Engineer: What surface does this minibinder cover on mouse stromal cell-derived factor 2?

The target is SNMAVVTCGSVVKLLNTRHNVRLHSHDVRYGSGSGQQSVTGVTSVDDSNSYWRIRGKTATVCERGTPIKCGQPIRLTHINTGRNLHSHHFTSPLSGNQEVSAFGEEGEGDYLDDWTVLCNGPYWVRDGEVRFKHSSTDVLLSVTGEQYGRPISGQKEVHGMAQPSQNNYWKAMEGIFMKPSELLRAEVHHAEL

The starting binder is ERPFIFDDEDIEELTDAQYEEFLEVMREGLKEMAKFGDHVPDEAKDALKRRLQREIREIRAKS

The two are predicted to dock like this:
């Protein structure tokens, strides 16, 4: 059977399937809106700034190896900068949608770091389509094709949108995948039947 | 060009503190891979994988 569930503690790239970009961040702040660290989509398959650690929601600990349920809120911590995927009611620079940023220090931020994983099934599985709904404001993590100019040309704006569409599907196919314990594997297998 | 995938069973045996040490090695390796720009050779990805496997053994040996 398929033991490819995505778990807490895994460190993954997140691919937007419609636009073929991976969720990216680095220590460059927006010039408008929140002024927080920028989050973009990049086309480079091998981009080193596209890795995100999966953690439980704010103020909770999700034990490493615990399968992520569809409907579960999580935090996504950028591995290279320690800031969490984040959103607030600021206008994004290009599309005018809701700004998505990276916020916090050393993996600690606030409740606006929580994203609910939406998927078809009991668990988020590798290579399975998911959406990320911002838990506090209900926008979906999306890419609609707007691109930044130089010096970061080719990077696409990532933002929040209320409407489900092909623009807000993501997959985890690369990274460090922590396998669940044998007991949890049995529960996952049963739920798939 | 193969995706970077690491799912070695031994990472589940690390304590939380040891996993943090492991992730520091990963971050260092990612910085080295970034020197290749947009196209990282498969050999460099394989080397990072071997470095991570070795680090798990070394971290566990110290505990």
């Amino acid at each position: 059977s398929n033991m490819a569930v995505v778990t807490c503690g895994s460190v993954v790239k997140l691919l937007n399937t419609r636009h073929n970009v991976r969720l990216h961040s680095h220590d460059v702040r927006y010039g408008s809106g929140s002024g927080q660290q920028s989050v973009t989509g990049v086309t480079s398959v091998d981009d080193s700034n596209s890795y995100w650690r999966i953690r439980g929601k704010t103020a909770t600990v999700c034990e490493r190896g615990t399968p992520i349920k569809c409907g579960q809120p999580i935090r996504l911590t950028h591995i290279n900068t320690g800031r969490n995927l984040h959103s607030h009611h600021f206008t994004s620079p290009l599309s005018g949608n809701q700004e998505v940023s990276a916020f916090g220090e050393e993996g600690e931020g606030d409740y606006l770091d929580d994203w609910t994983v939406l998927c078809n099934g009991p668990y988020w599985v590798r290579d399975g389509e998911v959406r990320f709904k911002h838990s506090s404001t209900d926008v979906l993590l999306s890419v609609t094709g707007e691109q930044y100019g130089r010096p970061i040309s080719g990077q696409k704006e990532v933002h929040g949108m209320a409407q489900p569409s092909q623009n807000n599907y993501w997959k985890a196919m690369e990274g460090i995948f922590m396998k669940p314990s044998e007991l949890l594997r049995a529960e996952v297998h049963h739920a798939e039947l | 060009e193969r995706p970077f995938i690491f799912d070695d069973e031994d990472i589940e045996e690390l304590t939380d503190a040891q996993y943090e040490e492991f992730l520091e090695v990963m971050r260092e390796g990612l910085k080295e891979m970034a020197k290749f720009g947009d196209h990282v050779p498969d050999e460099a990805k394989d080397a990072l994988k071997r470095r991570l496997q070795r680090e798990i053994r070394e971290i566990r040996a110290k505990s």

Analyst: Mostly loops, including target residues 173 to 181 and the charged D46, R64 and R126, with R53 on a strand. All structures and binding effects here are computed predictions, not laboratory measurements.

Engineer: The start is the current lead. What does F6→Y + L30→F + D38→N + K45→N do?

Analyst: Predicted affinity is much lower. Position 45, in helix 3, loses its salt bridge to target D46, while the binder's Y6 keeps the old backbone bonds. The lost bridge may matter, but it isn't isolated.

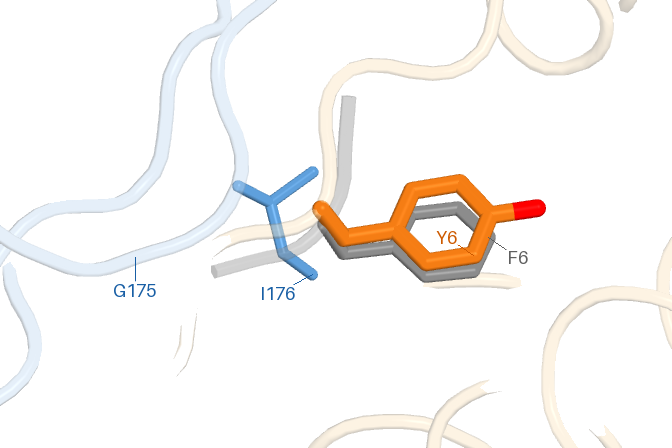
F6→Y beside target G175 and I176, with the old side chain gray, the new orange and target residues blue. Only one of the repeated predictions is pictured each time, with dashes for its possible hydrogen bonds; some don't hold up in repeat predictions, and the text doesn't count them.

Engineer: And I5→S + F6→Q + V40→H + K45→N?

Analyst: The modelled interaction gets far weaker. The pose shifts and binder loop positions 5, 6 and 40 disengage. Polar replacements probably suit the target's hydrophobic I176 and F177 poorly.

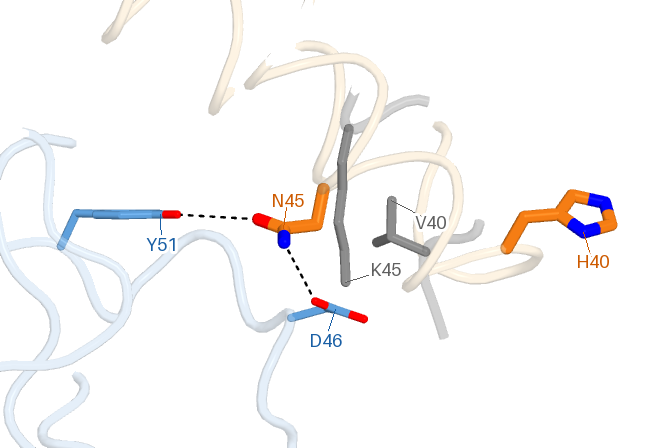
K45→N and V40→H with target D46 and Y51.

Engineer: How about P3→L + F4→T + D7→F + Y19→W?

Analyst: It's a much poorer predicted binder. The opening loop pairs with the target backbone in a shifted register. Position 7 loses its salt bridge to target R126, and position 19 its hydrogen bond to target G9.

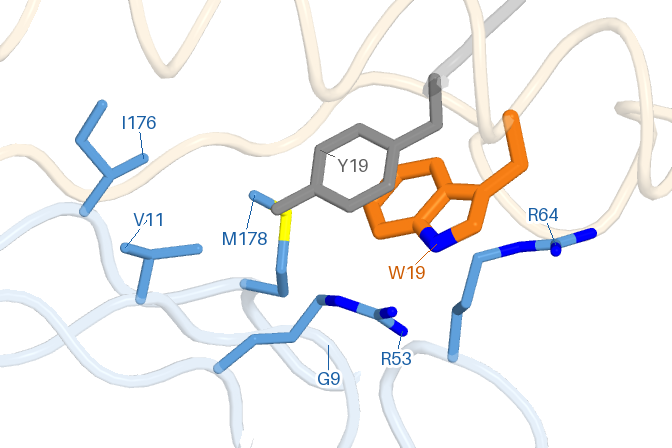
Y19→W among target G9, R53, R64 and M178.

Engineer: What of P3→K + E9→D + R27→H + A34→Y?

Analyst: That is expected to hurt badly. The new helix 2 tyrosine hydrogen-bonds to target K13 and Y51, but binder F22 and M26 leave target I176 and Y51, respectively. Added bulk may unseat the helix.

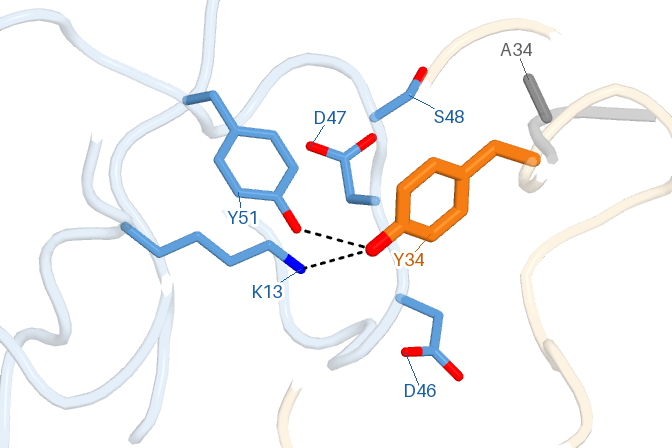
A34→Y with target K13, D46, S48 and Y51.

Engineer: D38→H alone?

Analyst: It is predicted to impair binding. The loop aspartate rests against target S44 and makes a backbone hydrogen bond to it. Histidine only grazes that serine, suggesting the ring fits less well.

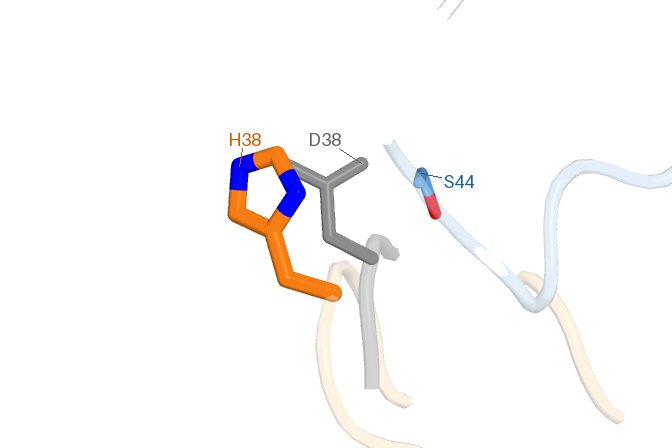
D38→H near target S44.

Engineer: How does L14→E + T15→W + D16→Q + D38→T fare?

Analyst: Predicted affinity is lower. The binder takes a different pose, with positions 14 and 16, where helix 2 begins, releasing target R64. Position 38 moves from target S44 to V45 and E174.

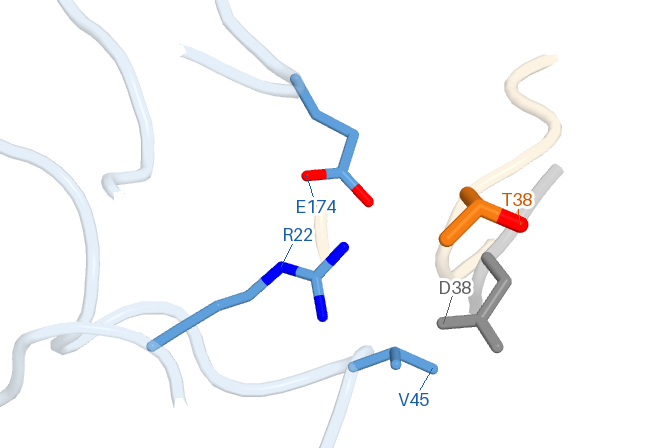
D38→T near target V45 and E174, with the old binder laid onto the new pose.

Engineer: And E9→W + L14→Y + T15→W + R27→F?

Analyst: This candidate is a far poorer predicted binder. It adds aromatics from helix 1 through helix 2, but its placement is too uncertain for contacts to explain the result.

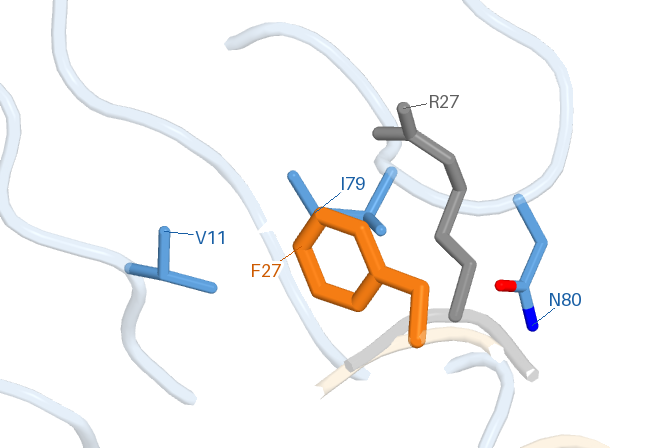
R27→F with target V11, I79 and N80.

Engineer: What happens with D7→W + D16→L + Y19→E + K45→N?

Analyst: The modelled interaction gets much weaker. The pose changes, and binder positions 7, 16 and 45 lose their salt bridges. The new glutamate pairs with target R53 and R64, apparently too little to replace those bridges and the tyrosine's packing.

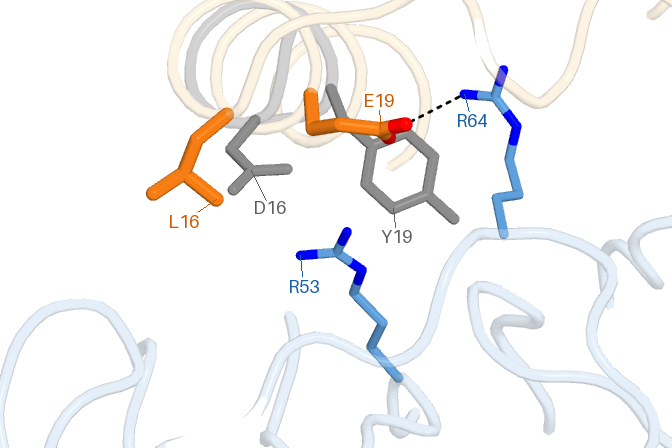
Y19→E and D16→L with target R53 and R64, the old binder laid onto the new pose.

Engineer: What about I5→E + Y19→M + L30→T + A34→F?

Analyst: It is expected to hurt greatly. Side chains that lay against target F177, M178 and Y51 are replaced, but no reliable pose emerges, so the cause stays open.

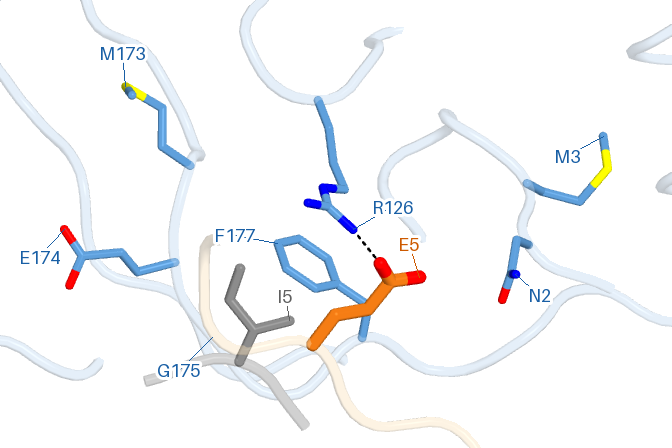
I5→E with target R126, E174 and F177.

Engineer: E12→L alone?

Analyst: It is predicted to improve binding and becomes the current lead. The helix 1 glutamate hardly reaches the target, whereas leucine settles against target M178, P180 and S181. A hydrophobic side chain probably suits that methionine and proline better. Binder E9 also gains a salt bridge to target R185.

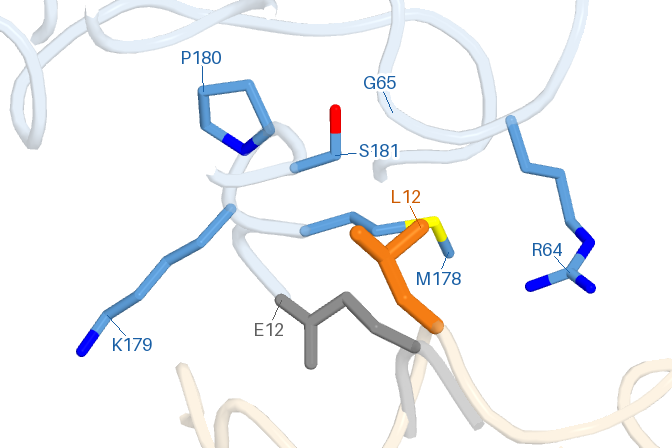
E12→L beside target M178, P180 and S181.

Engineer: And D16→N on top of that?

Analyst: Predicted affinity is lower. In helix 2, a salt bridge to target R64 becomes a hydrogen bond, suggesting the charge is useful in this setting.

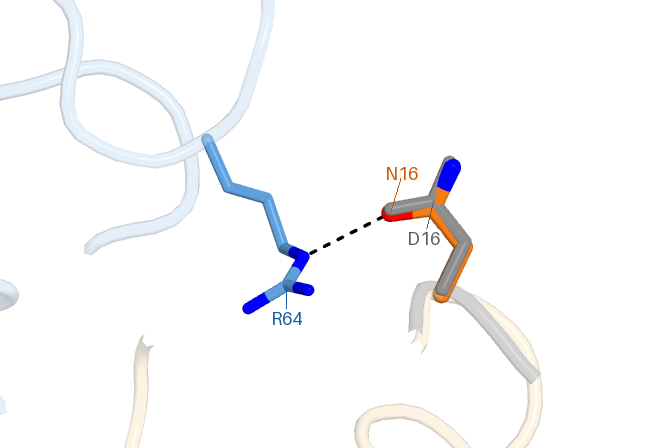
D16→N beside target R64.

Engineer: How about P3→H + D7→Y + T15→E + F22→V?

Analyst: It is predicted to impair binding severely. The pose shifts, position 7 loses target R126, and the smaller valine in helix 2 scarcely reaches target I176. A new bridge from binder E15 to target K179 doesn't compensate.

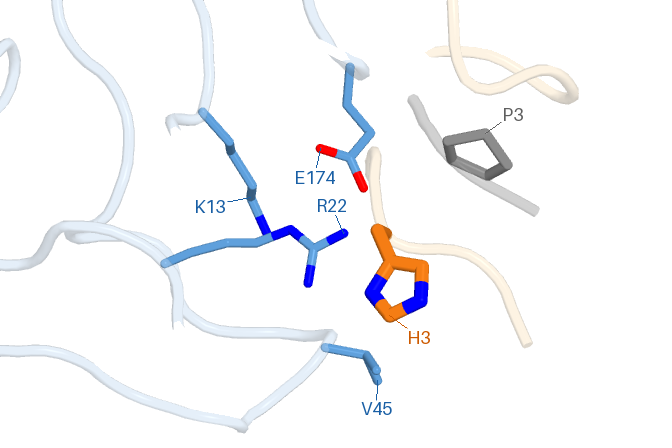
P3→H among target K13, R22, V45 and E174.

Engineer: What does E1→H + P3→R + E20→W + L30→F do?

Analyst: The modelled interaction gets far weaker. Binder F30 reaches more hydrophobic surface, but position 20 loses its bridge to target R53, and binder F22 leaves target I176. Those helix 2 losses may outweigh the gains.

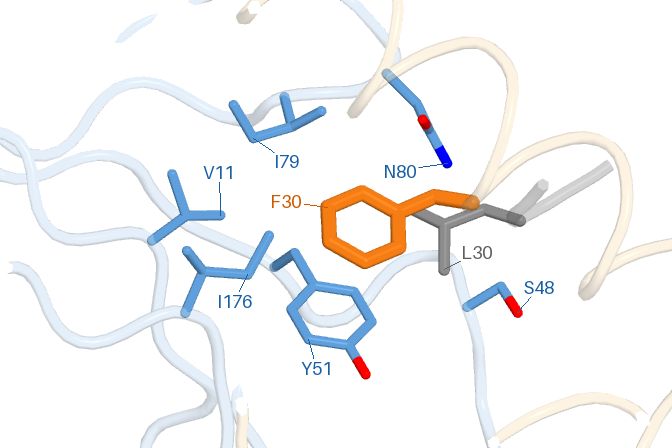
L30→F among target V11, Y51, I79 and I176.

Engineer: And F6→T + L12→Q + L14→D + L23→W?

Analyst: Predicted affinity is much lower. Position 6 loses its contact with target I176 and its backbone bond to target F177. Glutamine at 12 gives up target P180 and S181. Both changes plausibly remove useful hydrophobic cover.

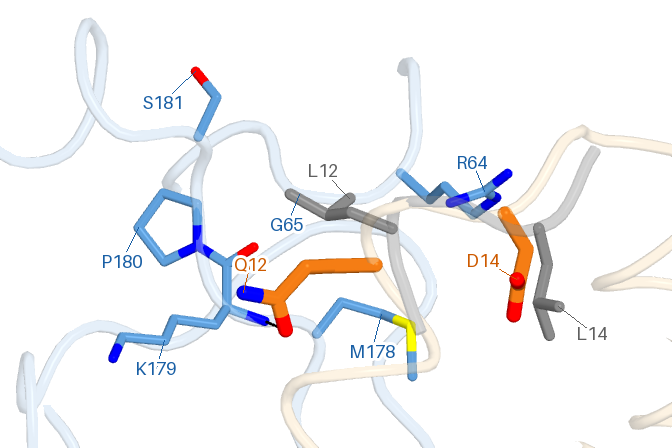
L12→Q and L14→D with target R64, M178, K179 and P180.

Engineer: What of D7→Y + T15→Q + M26→Q + V40→N?

Analyst: That is expected to hurt a great deal. Tyrosine offers target R126 a hydrogen bond instead of a salt bridge, position 40 releases target D46, and position 26 puts a polar amide against the target's hydrophobic V11 and I176. Any of these could contribute.

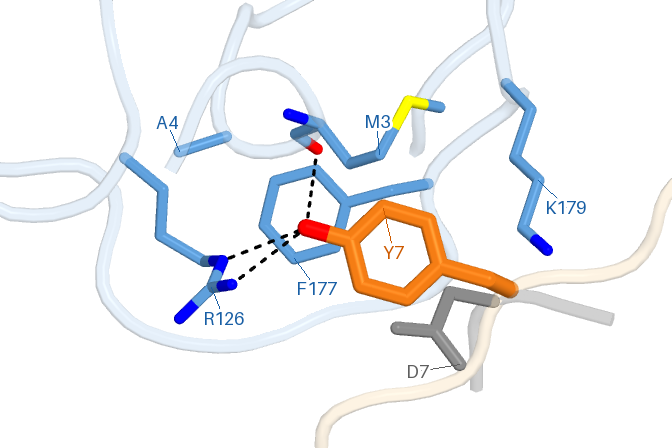
D7→Y beside target R126, F177 and K179.

Engineer: How does E1→G + D7→E + I11→L + D16→N fare?

Analyst: The modelled interaction gets stronger, making this candidate the current lead. Glycine removes a negative charge near target D46. The longer acid at 7 bridges both target R126 and K179, and binder L11, in helix 1, adds a backbone bond to target R64. Since D16→N alone is unfavorable, the others probably supply the gain, though none is isolated.

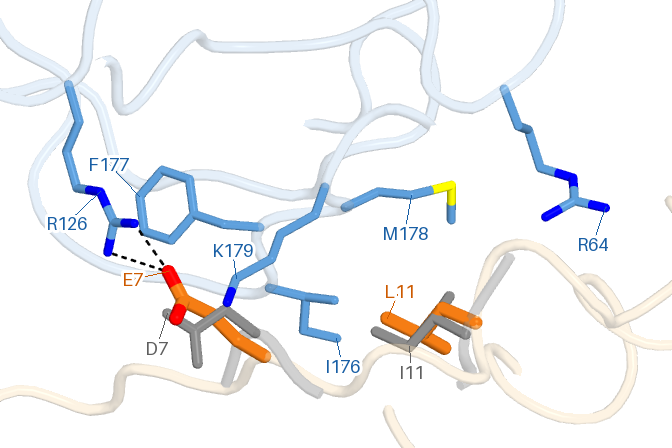
D7→E and I11→L with target R64, R126, M178 and K179.

Engineer: And E9→P + E20→D + M26→F + E55→A?

Analyst: Predicted affinity is slightly higher, and this becomes the current lead. In helix 2, aspartate keeps the bridge to target R53, and phenylalanine lies against target Y51 and I176 as methionine does. Positions 9 and 55 make no lasting target contact. The contacts don't explain the small gain.

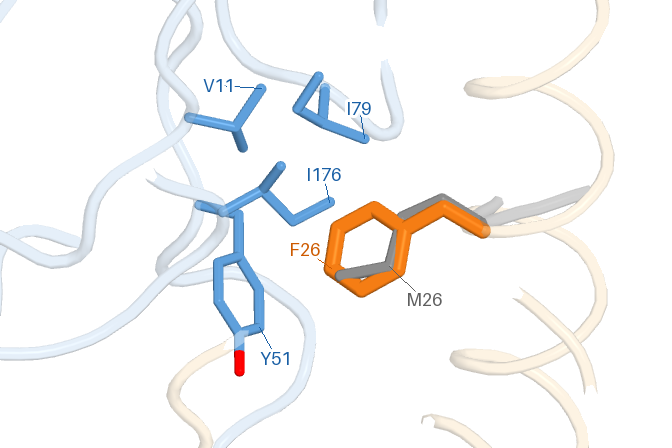
M26→F among target V11, Y51, I79 and I176.

Engineer: What about N16→D + R27→K + R60→L + K62→E?

Analyst: Predicted affinity is essentially unchanged, so the current lead stays. The salt bridge to target R64 returns, lysine at 27 still meets target I79, and the helix 3 changes lie off the interface. Restoring the bridge brings no net gain in this combination.

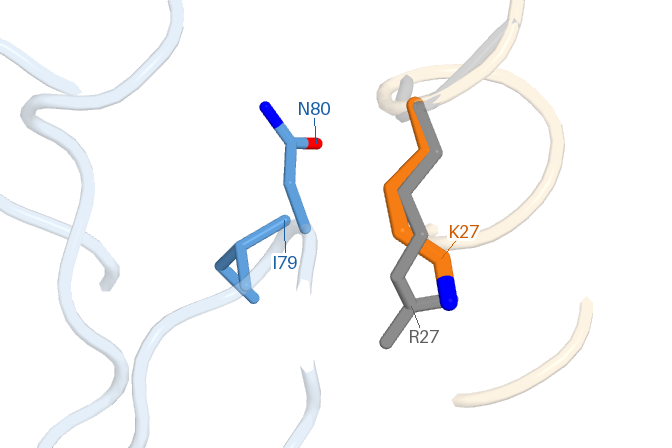
R27→K beside target I79 and N80.

Engineer: Which candidate is best overall?

Analyst: The one carrying E1→G + D7→E + E9→P + I11→L + E12→L + D16→N + E20→D + M26→F + E55→A. It is a far better predicted binder than the start, with a confidently modelled interface.

Its sequence is GRPFIFEDPDLLELTNAQYDEFLEVFREGLKEMAKFGDHVPDEAKDALKRRLQRAIREIRAKS

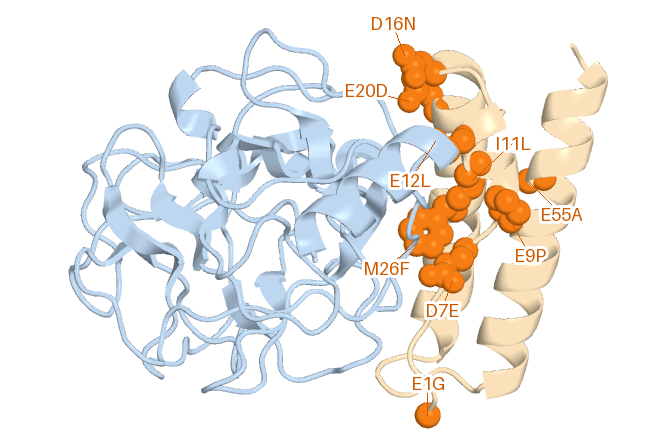
The final complex, with the target pale blue, the binder pale orange and side chains differing from the start as orange spheres.

Engineer: What does this target want from a binder?

Analyst: The predictions favor a hydrophobic stretch at binder positions 4 to 6, paired with the backbone of target G175 and F177. Leucine at 12, against target M178 and P180, is the only improvement shown in isolation. Along helix 2, they favor tyrosine at 19, bonded to target G9, and hydrophobic residues at 22, 26 and 30 over target I176 and Y51.

Around that core, they favor acids at 7 and 20 facing target R126 and R53, lysine at 45 facing target D46, and aspartate at 38 beside target S44. At 16, aspartate or asparagine can reach target R64, with aspartate preferred when compared alone.

They disfavor making the hydrophobic core polar, trading salt bridges for aromatics, and adding bulk that displaces existing packing, though those warnings rest on changes made in groups.